# Shaping a minibinder against Chlamydia TsaE

A methionine on a surface loop is the landmark of this site on Chlamydia TsaE, a tRNA threonylcarbamoyladenosine biosynthesis protein. Nearby lie a strand open to backbone pairing, several leucines and a stretch of acidic residues. Every verdict on binding here comes from a computed assessment of the interface, and the structures too are predicted, not measured.

Target sequence: MGRYRRVTHSCEETIDLATRVGRDLTLGMVVLLSGDYGSGKTEFVRGIVQGFLGEAAVDQVASPSFALLHVYEAGGRRVCHYDLYRLETMDIKNGADLFQDAEEEDLICVEWPEAVNLLPQFRKSVCVQMRSLTDAQREVSIGVTDSCDLSFFMEND

Starting binder, 67 residues: PSDEVRVSTIYLLPQPDGSFRVLLVDRDGNERFATPEKAEKGVSQVEALRIMASVGRAIKEQARAER

The predicted pose of the binder on its target:
């Protein structure tokens, strides 16, 4: 299982790291993002979307916290960006229902995966854990399942 | 050339009676409820989540069926 850890020192640095990750992602992968409020999860999604869909996408990404799902589309590719935070208070019985019709044609990003019970076991997942160290510094820990082959982990950059 | 990013947004709206409605804002900014229009009541949680999952499929189909 590949693991990667880095401290970033600004929002831009977090987005740059996430952009490198996003360039390596493929359809059918699920990115699960955990961490407290203000830890940079949405900034990380911005980078993923930039790397996966292209630079024009970065300013369109917003937290879907008032919405459950944003769907970003460019160049025949799609990213489904969920924020499950608000579901924690809605007594969701079976979170897997959200993903029963998921297709391998999408990249899925999920903020707050821990807010919902009974999420499915994703075969190809990238788990991102974010933690605020200071006002500007974030600790980013990235783990992948064995079926994910990200060249990002194979290089020492 | 299609360098432009298009965004669709899906809201899960809890109602006062404990039911849910699902609102779609499509990539052109048009709003519609994805839940039944009859009565002002929502649907059950299970049905709302099922609608949420199927709306992602519907957005894909709409994008491919451009006029």
């Amino acid at each position: 299982m590949g693991r990667y850890r880095r401290v970033t020192h600004s929002c831009e640095e977090t987005i740059d790291l996430a952009t490198r990750v996003g360039r390596d992602l493929t359809l059918g992968m699920v990115v699960l993002l955990s961490g407290d409020y203000g830890s940079g999860k949405t900034e990380f999604v911005r980078g993923i979307v930039q790397g996966f869909l292209g630079e024009a996408a970065v300013d369109q990404v917003a937290s879907p916290s008032f919405a459950l799902l944003h769907v970003y589309e460019a160049g025949g590719r799609r990213v489904c960006h969920y924020d499950l935070y608000r579901l924690e208070t809605m007594d969701i019985k079976n979170g897997a229902d959200l993903f029963q019709d998921a297709e391998e044609e999408d990249l899925i990003c999920v903020e707050w995966p821990e807010a919902v019970n009974l999420l499915p076991q994703f075969r190809k997942s990238v788990c991102v854990q974010m933690r605020s160290l200071t006002d500007a510094q974030r600790e980013v820990s990235i783990g992948v399942t064995d079926s994910c082959d990200l060249s990002f982990f194979m290089e020492n950059d | 050339p299609s360098d432009e990013v298009r965004v669709s947004t899906i809201y899960l709206l809890p109602q006062p009676d404990g039911s849910f409605r699902v609102l779609l804002v499509d990539r052109d900014g048009n709003e519609r409820f994805a839940t039944p229009e009859k009565a002002e009541k929502g649907v059950s949680q299970v049905e709302a989540l099922r609608i949420m999952a199927s709306v992602g499929r519907a957005i894909k189909e709409q994008a491919r069926a451009e006029r």

The binder pairs its first strand with the target's Leu68 to Glu73 and lays its helix alongside. Each step mutates the working design, the best so far, and is judged against it. Only steps that improve on it are carried forward.

## Step 1: M52V

Problem: What happens when M52V shortens a side chain in the binder's helix?

Solution: The result is a large predicted gain. Met52 rests against the target's Leu68, whereas Val52 touches both Leu68 and Leu98. A compact, branched side chain probably fits between these leucines better than a long, flexible one. M52V enters the working design.

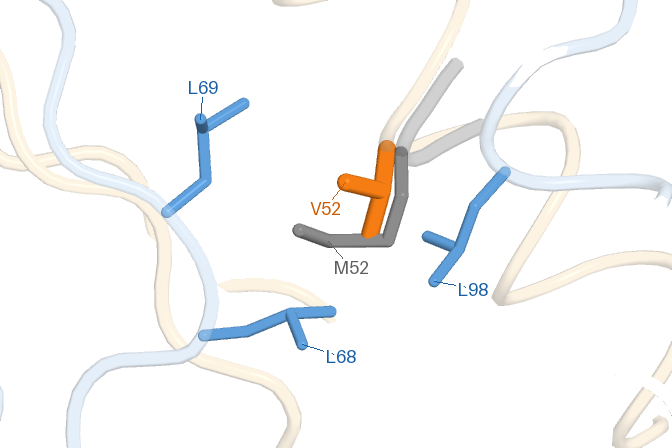
M52V near the target's Leu68, Leu69 and Leu98, with the old side chain gray, the new one orange and target residues blue. Only one of the repeated predictions is pictured each time, with dashes for its possible hydrogen bonds; some don't hold up in repeat predictions, and the text doesn't count them.

## Step 2: I10S, R50N, R67N

Problem: How does the binder fare with I10S in its first strand, R50N in its helix and R67N at its tail?

Solution: Computed binding goes down. Ser10 keeps the backbone hydrogen bonds but loses isoleucine's packing against the target's Leu69. Asn50 gives up a salt bridge to the target's Asp97, while binder position 67 had little contact to lose. Either loss could matter, and all three mutations are dropped.

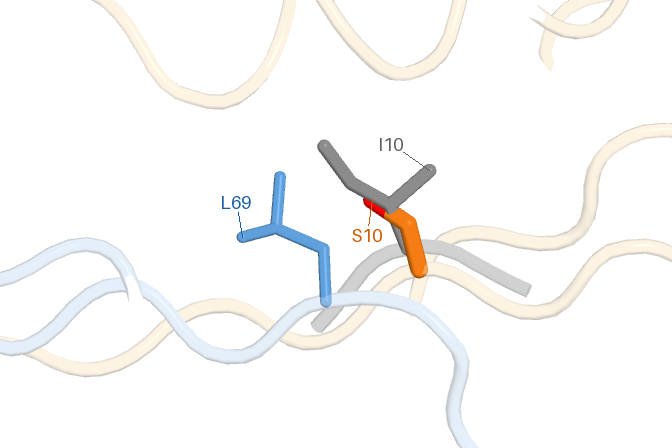
I10S beside the target's Leu69.

## Step 3: V46H, R64N

Problem: What follows from V46H and R64N, near opposite ends of the helix?

Solution: Predicted binding is about the same. His46 hydrogen-bonds to the target's Asp97, which valine only grazed, but the binder's Arg50 loses its salt bridge there. Asn64 forfeits salt bridges to the target's Glu103 and Glu105, while escaping the like charge of Arg78. Gains and losses may cancel; neither mutation is kept.

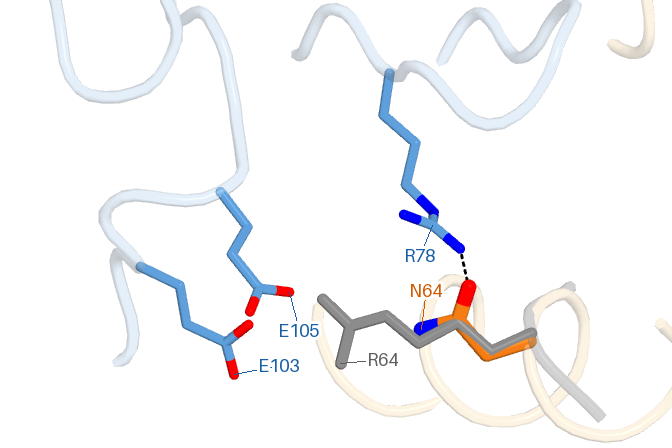
R64N with the target's Arg78, Glu103 and Glu105.

## Step 4: V46D, G56L

Problem: What do V46D and G56L, both in the helix, do together?

Solution: This variant is expected to be a stronger binder. Gly56 has no lasting contact, but Leu56 reaches the target's Leu69, Val71 and Cys80. Asp46 makes no stable contact in this model. Covering that hydrophobic patch is the likelier cause, although the mutations are not tested apart. Both are carried forward.

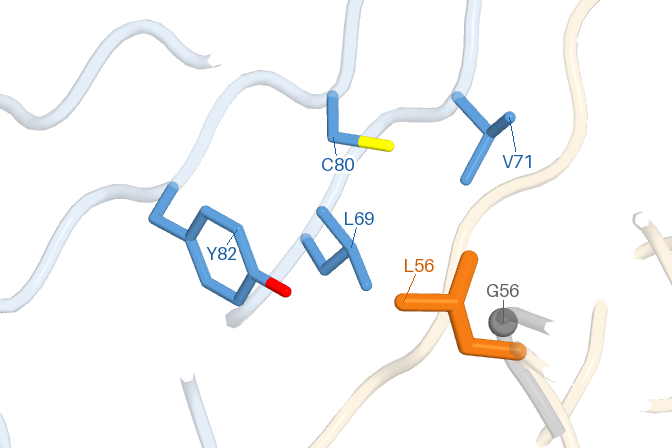
G56L with the target's Leu69, Val71, Cys80 and Tyr82.

## Step 5: S8N

Problem: Does S8N, in the paired strand, make a difference?

Solution: Computed binding holds steady. Serine and asparagine both hydrogen-bond to the target's Val71 through the backbone, so the side chain seems to matter little. Ser8 stays.

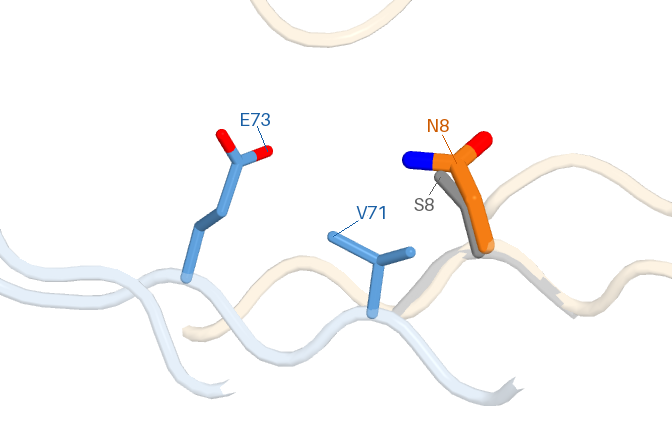
S8N near the target's Val71 and Glu73.

## Step 6: R6E, K60R

Problem: What is the effect of reversing a strand charge with R6E while making K60R in the helix?

Solution: The pair is predicted to be damaging. Glu6 loses the backbone hydrogen bond to the target's Glu73, perhaps because the two acids repel, and the binder's Val5 and Val7 lose packing too. Arg60 keeps lysine's salt bridge to the target's Asp106 and adds contacts with Gln100, Ala102 and Glu105, but sits near the positive Arg78. The blame cannot be divided, and both are discarded.

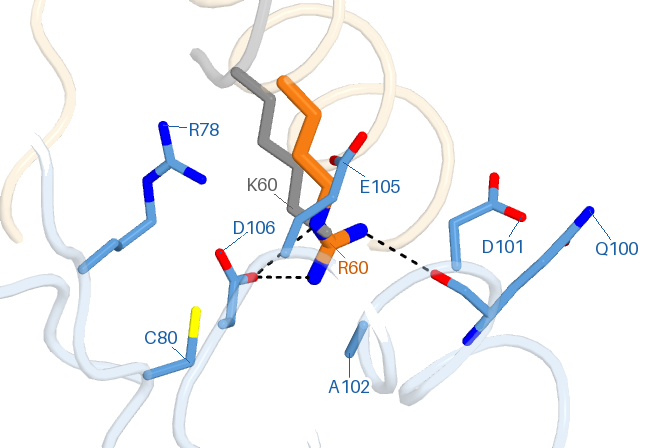
K60R with the target's Arg78, Gln100, Ala102, Glu105 and Asp106.

## Step 7: Y11F, L12V, Q45A

Problem: What comes of trimming three side chains, with Y11F and L12V in the strand and Q45A in the helix?

Solution: Computed binding goes up. Phe11 lies against the target's Phe66 and Ala67, as tyrosine does. Val12 keeps Leu68 but releases Met90, as does the binder's Pro14, while Ala45 trades Ile92 for Met90. The binder's Asp46 now touches the target's Ile92 and Lys93 and hydrogen-bonds to the Lys93 backbone. Smaller side chains may let this loop settle against the helix, but no single mutation can take the credit. All three join the working design.

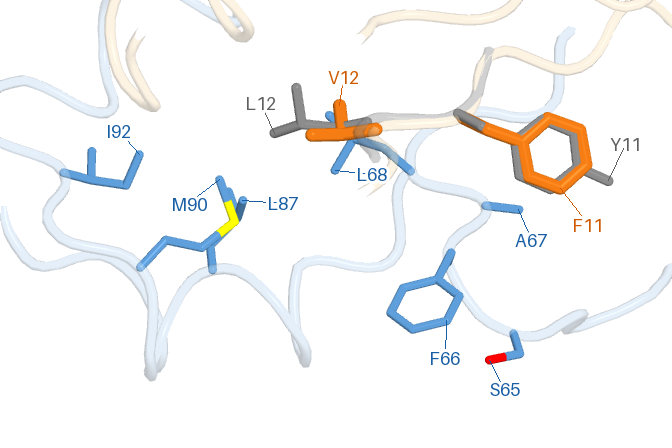
Y11F and L12V with the target's Phe66, Ala67, Leu68 and Met90.

## Step 8: R6K

Problem: How does the strand respond to R6K, which keeps the positive charge?

Solution: The swap is predicted to be tolerated. Lys6 preserves the backbone bond to the target's Glu73 that Glu6 lost, consistent with a basic residue suiting this acidic neighbor. Arg6 remains.

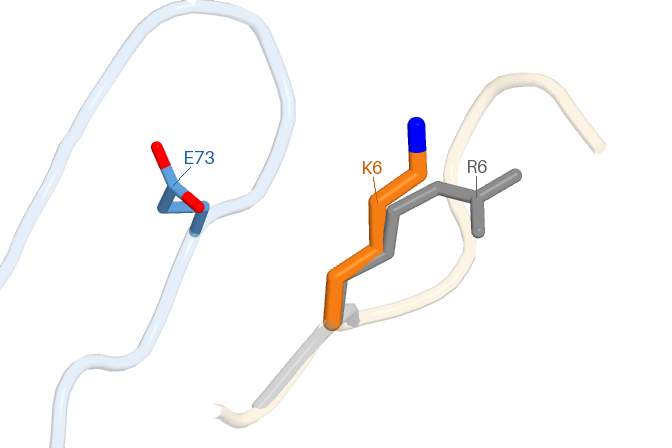
R6K beside the target's Glu73.

## Step 9: S2P, S8N

Problem: What if S2P, near the binder's N-terminus, accompanies S8N?

Solution: There is no appreciable predicted change. Neither serine nor proline at position 2 engages the target, and Asn8 keeps the backbone bond to the target's Val71. Neither is adopted.

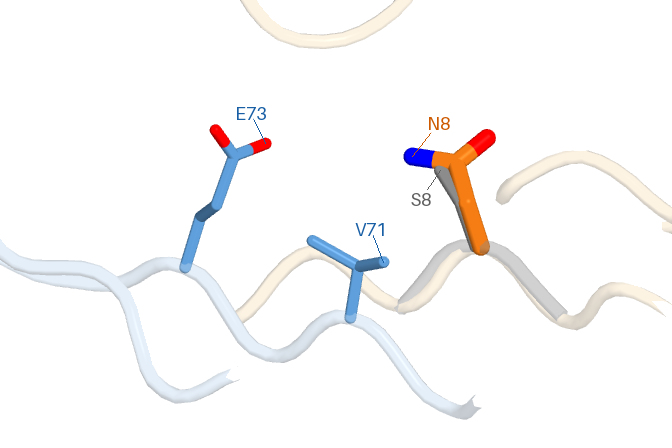
S8N with the target's Val71 and Glu73.

## Step 10: F20Y

Problem: What does F20Y do by adding a hydroxyl in the binder's second strand?

Solution: Expected binding stays level. Either ring leans on the target's Met90, and the hydroxyl finds no evident partner. Phe20 stays.

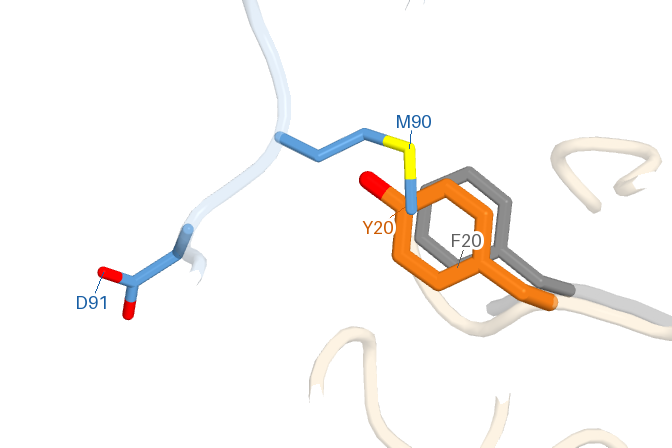
F20Y near the target's Met90 and Asp91.

## Step 11: I10L, V52L, K60I

Problem: How do I10L in the strand and V52L and K60I in the helix work out?

Solution: They bring a predicted loss. Leu10 keeps isoleucine's contacts, but Leu52, like the original methionine, touches the target's Leu68 and misses Leu98. Ile60 still meets the target's Arg78, yet cannot make lysine's salt bridge to Asp106 and loses the hydrogen bond to the Asp101 backbone. The binder's Val12, Asp46 and Ile59 also shed packing. Either helix mutation could be responsible, and the set is dropped.

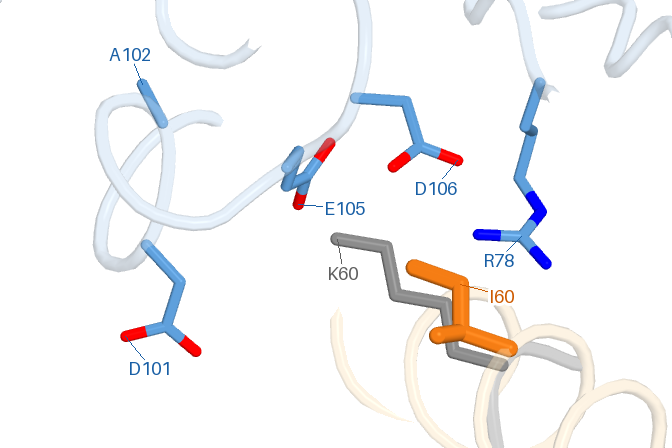
K60I with the target's Arg78, Asp101 and Asp106.

## Step 12: S2P, A34P

Problem: Do two loop prolines, S2P and A34P, alter the picture?

Solution: Computed binding is essentially unmoved. Neither position holds a contact with the target before or after, and any stiffening of the loops brings no visible benefit. Both are left behind.

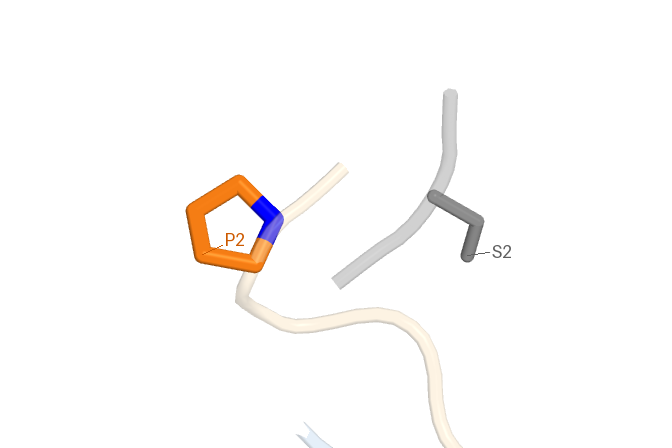
S2P, with the old binder laid onto the new pose and no target residue near enough to draw.

## Step 13: E4R, S8N

Problem: What happens when E4R reverses a charge in the N-terminal loop alongside S8N?

Solution: The pair is predicted to be neutral. Arg4 only brushes the target's Glu73 and Ala74, forming no salt bridge, and Asn8 pairs as before. The binder's Val5 picks up the target's Tyr72 to no clear effect. The working design stands.

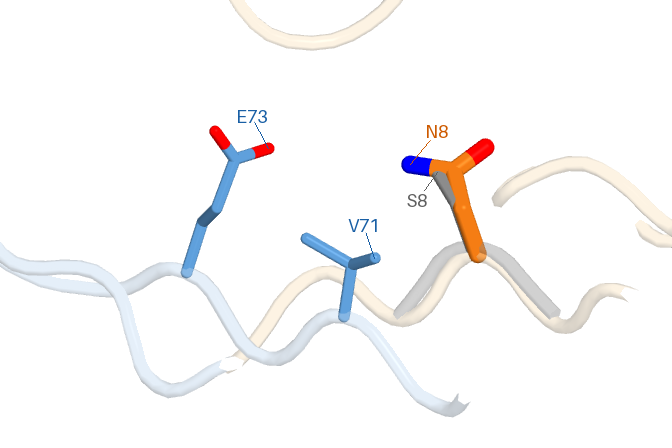
S8N beside the target's Val71 and Glu73.

## Step 14: A63S

Problem: What does a hydroxyl late in the helix, from A63S, contribute?

Solution: Predicted binding neither rises nor falls appreciably. Ser63 hydrogen-bonds to the target's Glu73, which alanine scarcely reaches, while the binder's Lys60 loses its bond to the target's Asp101 backbone. Ala63 stays.

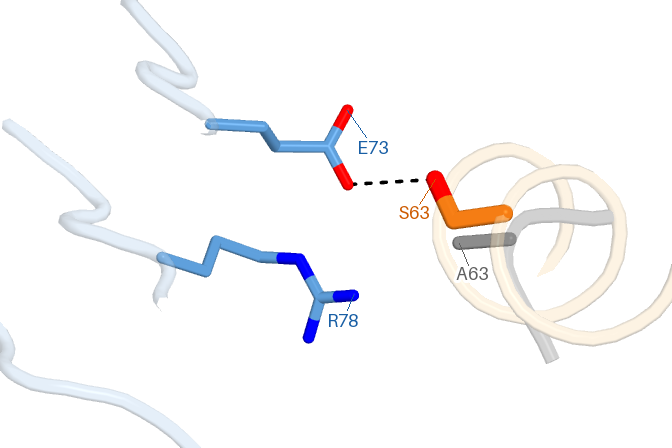
A63S with the target's Glu73 and Arg78.

## Step 15: S8N, E40A, A63S

Problem: How does A63S fare with S8N and the loop mutation E40A?

Solution: The trio is expected to bind much as before. Position 40 stays clear of the target, Asn8 keeps its pairing, and Ser63 again bonds to the target's Glu73. That bond seems worth little, perhaps because water competes for it. None is kept.

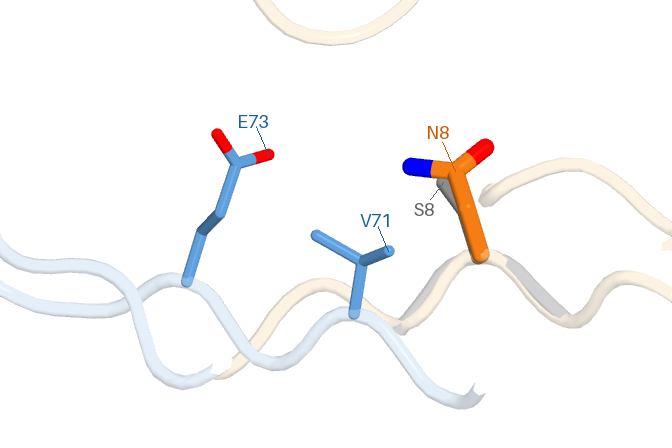
S8N and the target's Val71 and Glu73.

## Step 16: R50K, K60G

Problem: What results from R50K and K60G, at two basic positions of the helix?

Solution: This variant is expected to be a weaker binder. Lys50 still touches the target's Asp97 but lacks arginine's salt bridge. Gly60 surrenders the packing on the target's Arg78 and the bonds to Asp101 and Asp106, and glycine may also loosen the helix. Step 3 loses the Asp97 bridge without a net penalty, which points tentatively to position 60. Both are dropped.

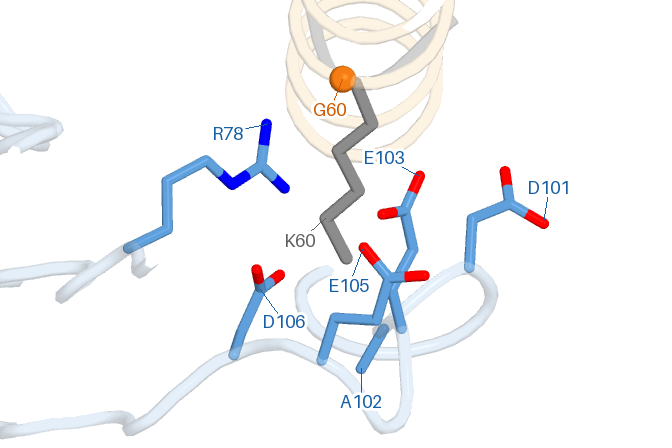
K60G with the target's Arg78, Asp101, Glu103 and Asp106.

## Step 17: E4R, S8N, F20Y

Problem: What do E4R, S8N and F20Y amount to in combination?

Solution: Together they are predicted to be tolerated, with no gain. Arg4 again skims the target's Glu73 and Ala74, Asn8 pairs with Val71, and Tyr20 rests on Met90. The working design is unchanged.

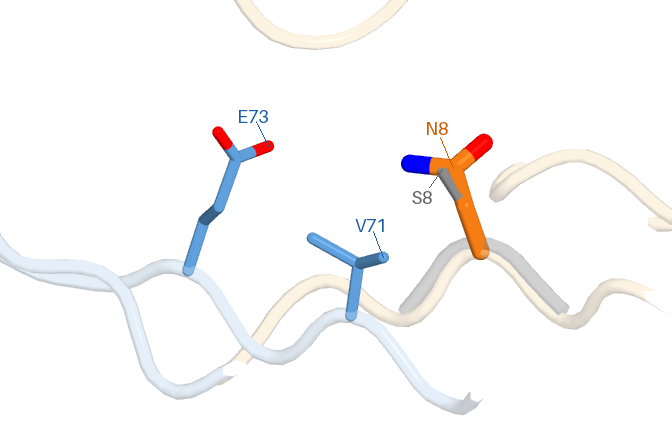
S8N next to the target's Val71 and Glu73.

## Step 18: F20Y, L56F

Problem: What happens when L56F puts a ring in the helix, together with F20Y?

Solution: Computed binding stays about level. Phe56 covers the target's Leu69, Val71 and Cys80, as leucine does, and also reaches Asp101. Tyr20 keeps the target's Met90, and the binder's Lys60 adds a salt bridge to Glu103. The patch apparently accepts a ring, but leucine seems sufficient. Neither mutation is retained.

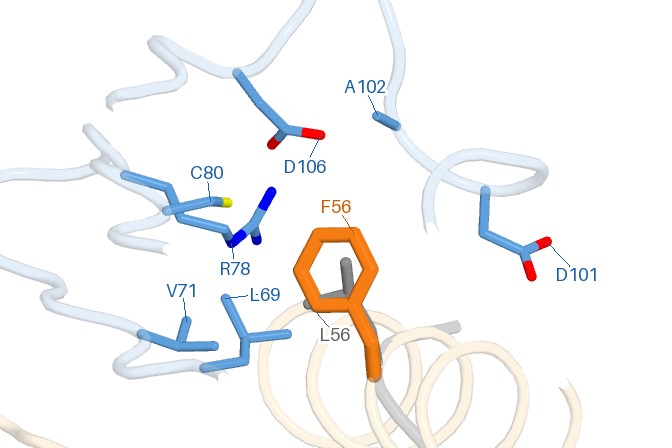
L56F with the target's Leu69, Val71, Cys80 and Asp101.

## Step 19: S8N

Problem: What does S8N do alone in the present working design?

Solution: Once more, predicted binding is unchanged. The backbone bond to the target's Val71 persists with either side chain, and Ser8 stays.

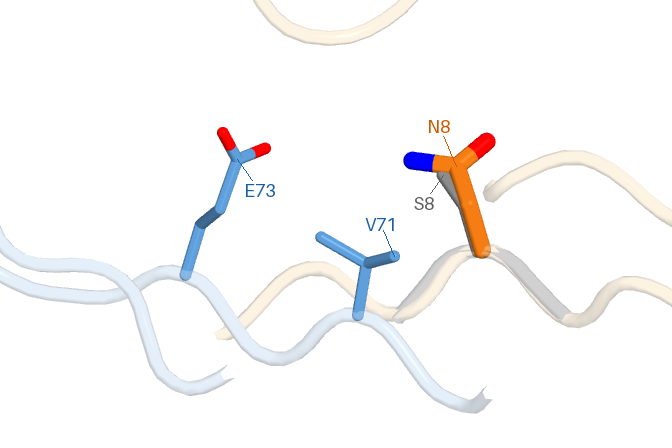
S8N alongside the target's Val71 and Glu73.

## The resulting design

The best design is that of step 7, carrying Y11F, L12V, Q45A, V46D, M52V and G56L. It is expected to be a far stronger binder than the start, and its interface is modelled with confidence.

Final sequence: PSDEVRVSTIFVLPQPDGSFRVLLVDRDGNERFATPEKAEKGVSADEALRIVASVLRAIKEQARAER

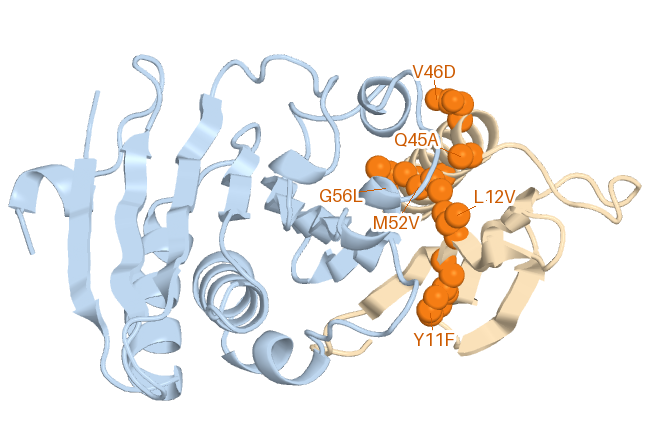
The whole final complex, target pale blue and binder pale orange, with side chains that differ from the start as orange spheres.

## What the target wants

The predictions favor a binder strand paired with the target's Leu68 to Glu73, backed by well-fitted hydrophobic side chains. The clearest preference is valine at binder position 52, against the target's Leu68 and Leu98. Leucine or phenylalanine at 56 covers Leu69, Val71 and Cys80, and isoleucine at 10 also meets Leu69. Around the target's Phe66 and the Met90 loop, the binder's Phe11, Val12 and Ala45 are favored as a group, with Asp46 bonding to the loop backbone and an aromatic ring at 20.

The target's acids are met by the binder's Arg50 at Asp97, Arg57 at Asp101 and Lys60 at Asp106, and either arginine or lysine suits position 6 beside Glu73. The predictions argue against methionine at 52 and, less firmly because these come in combinations, against leucine at 52, serine at 10, glutamate at 6 and replacing Lys60. The substitutions tried at binder positions 2, 4, 8, 34, 40 and 63 leave computed binding about where it is.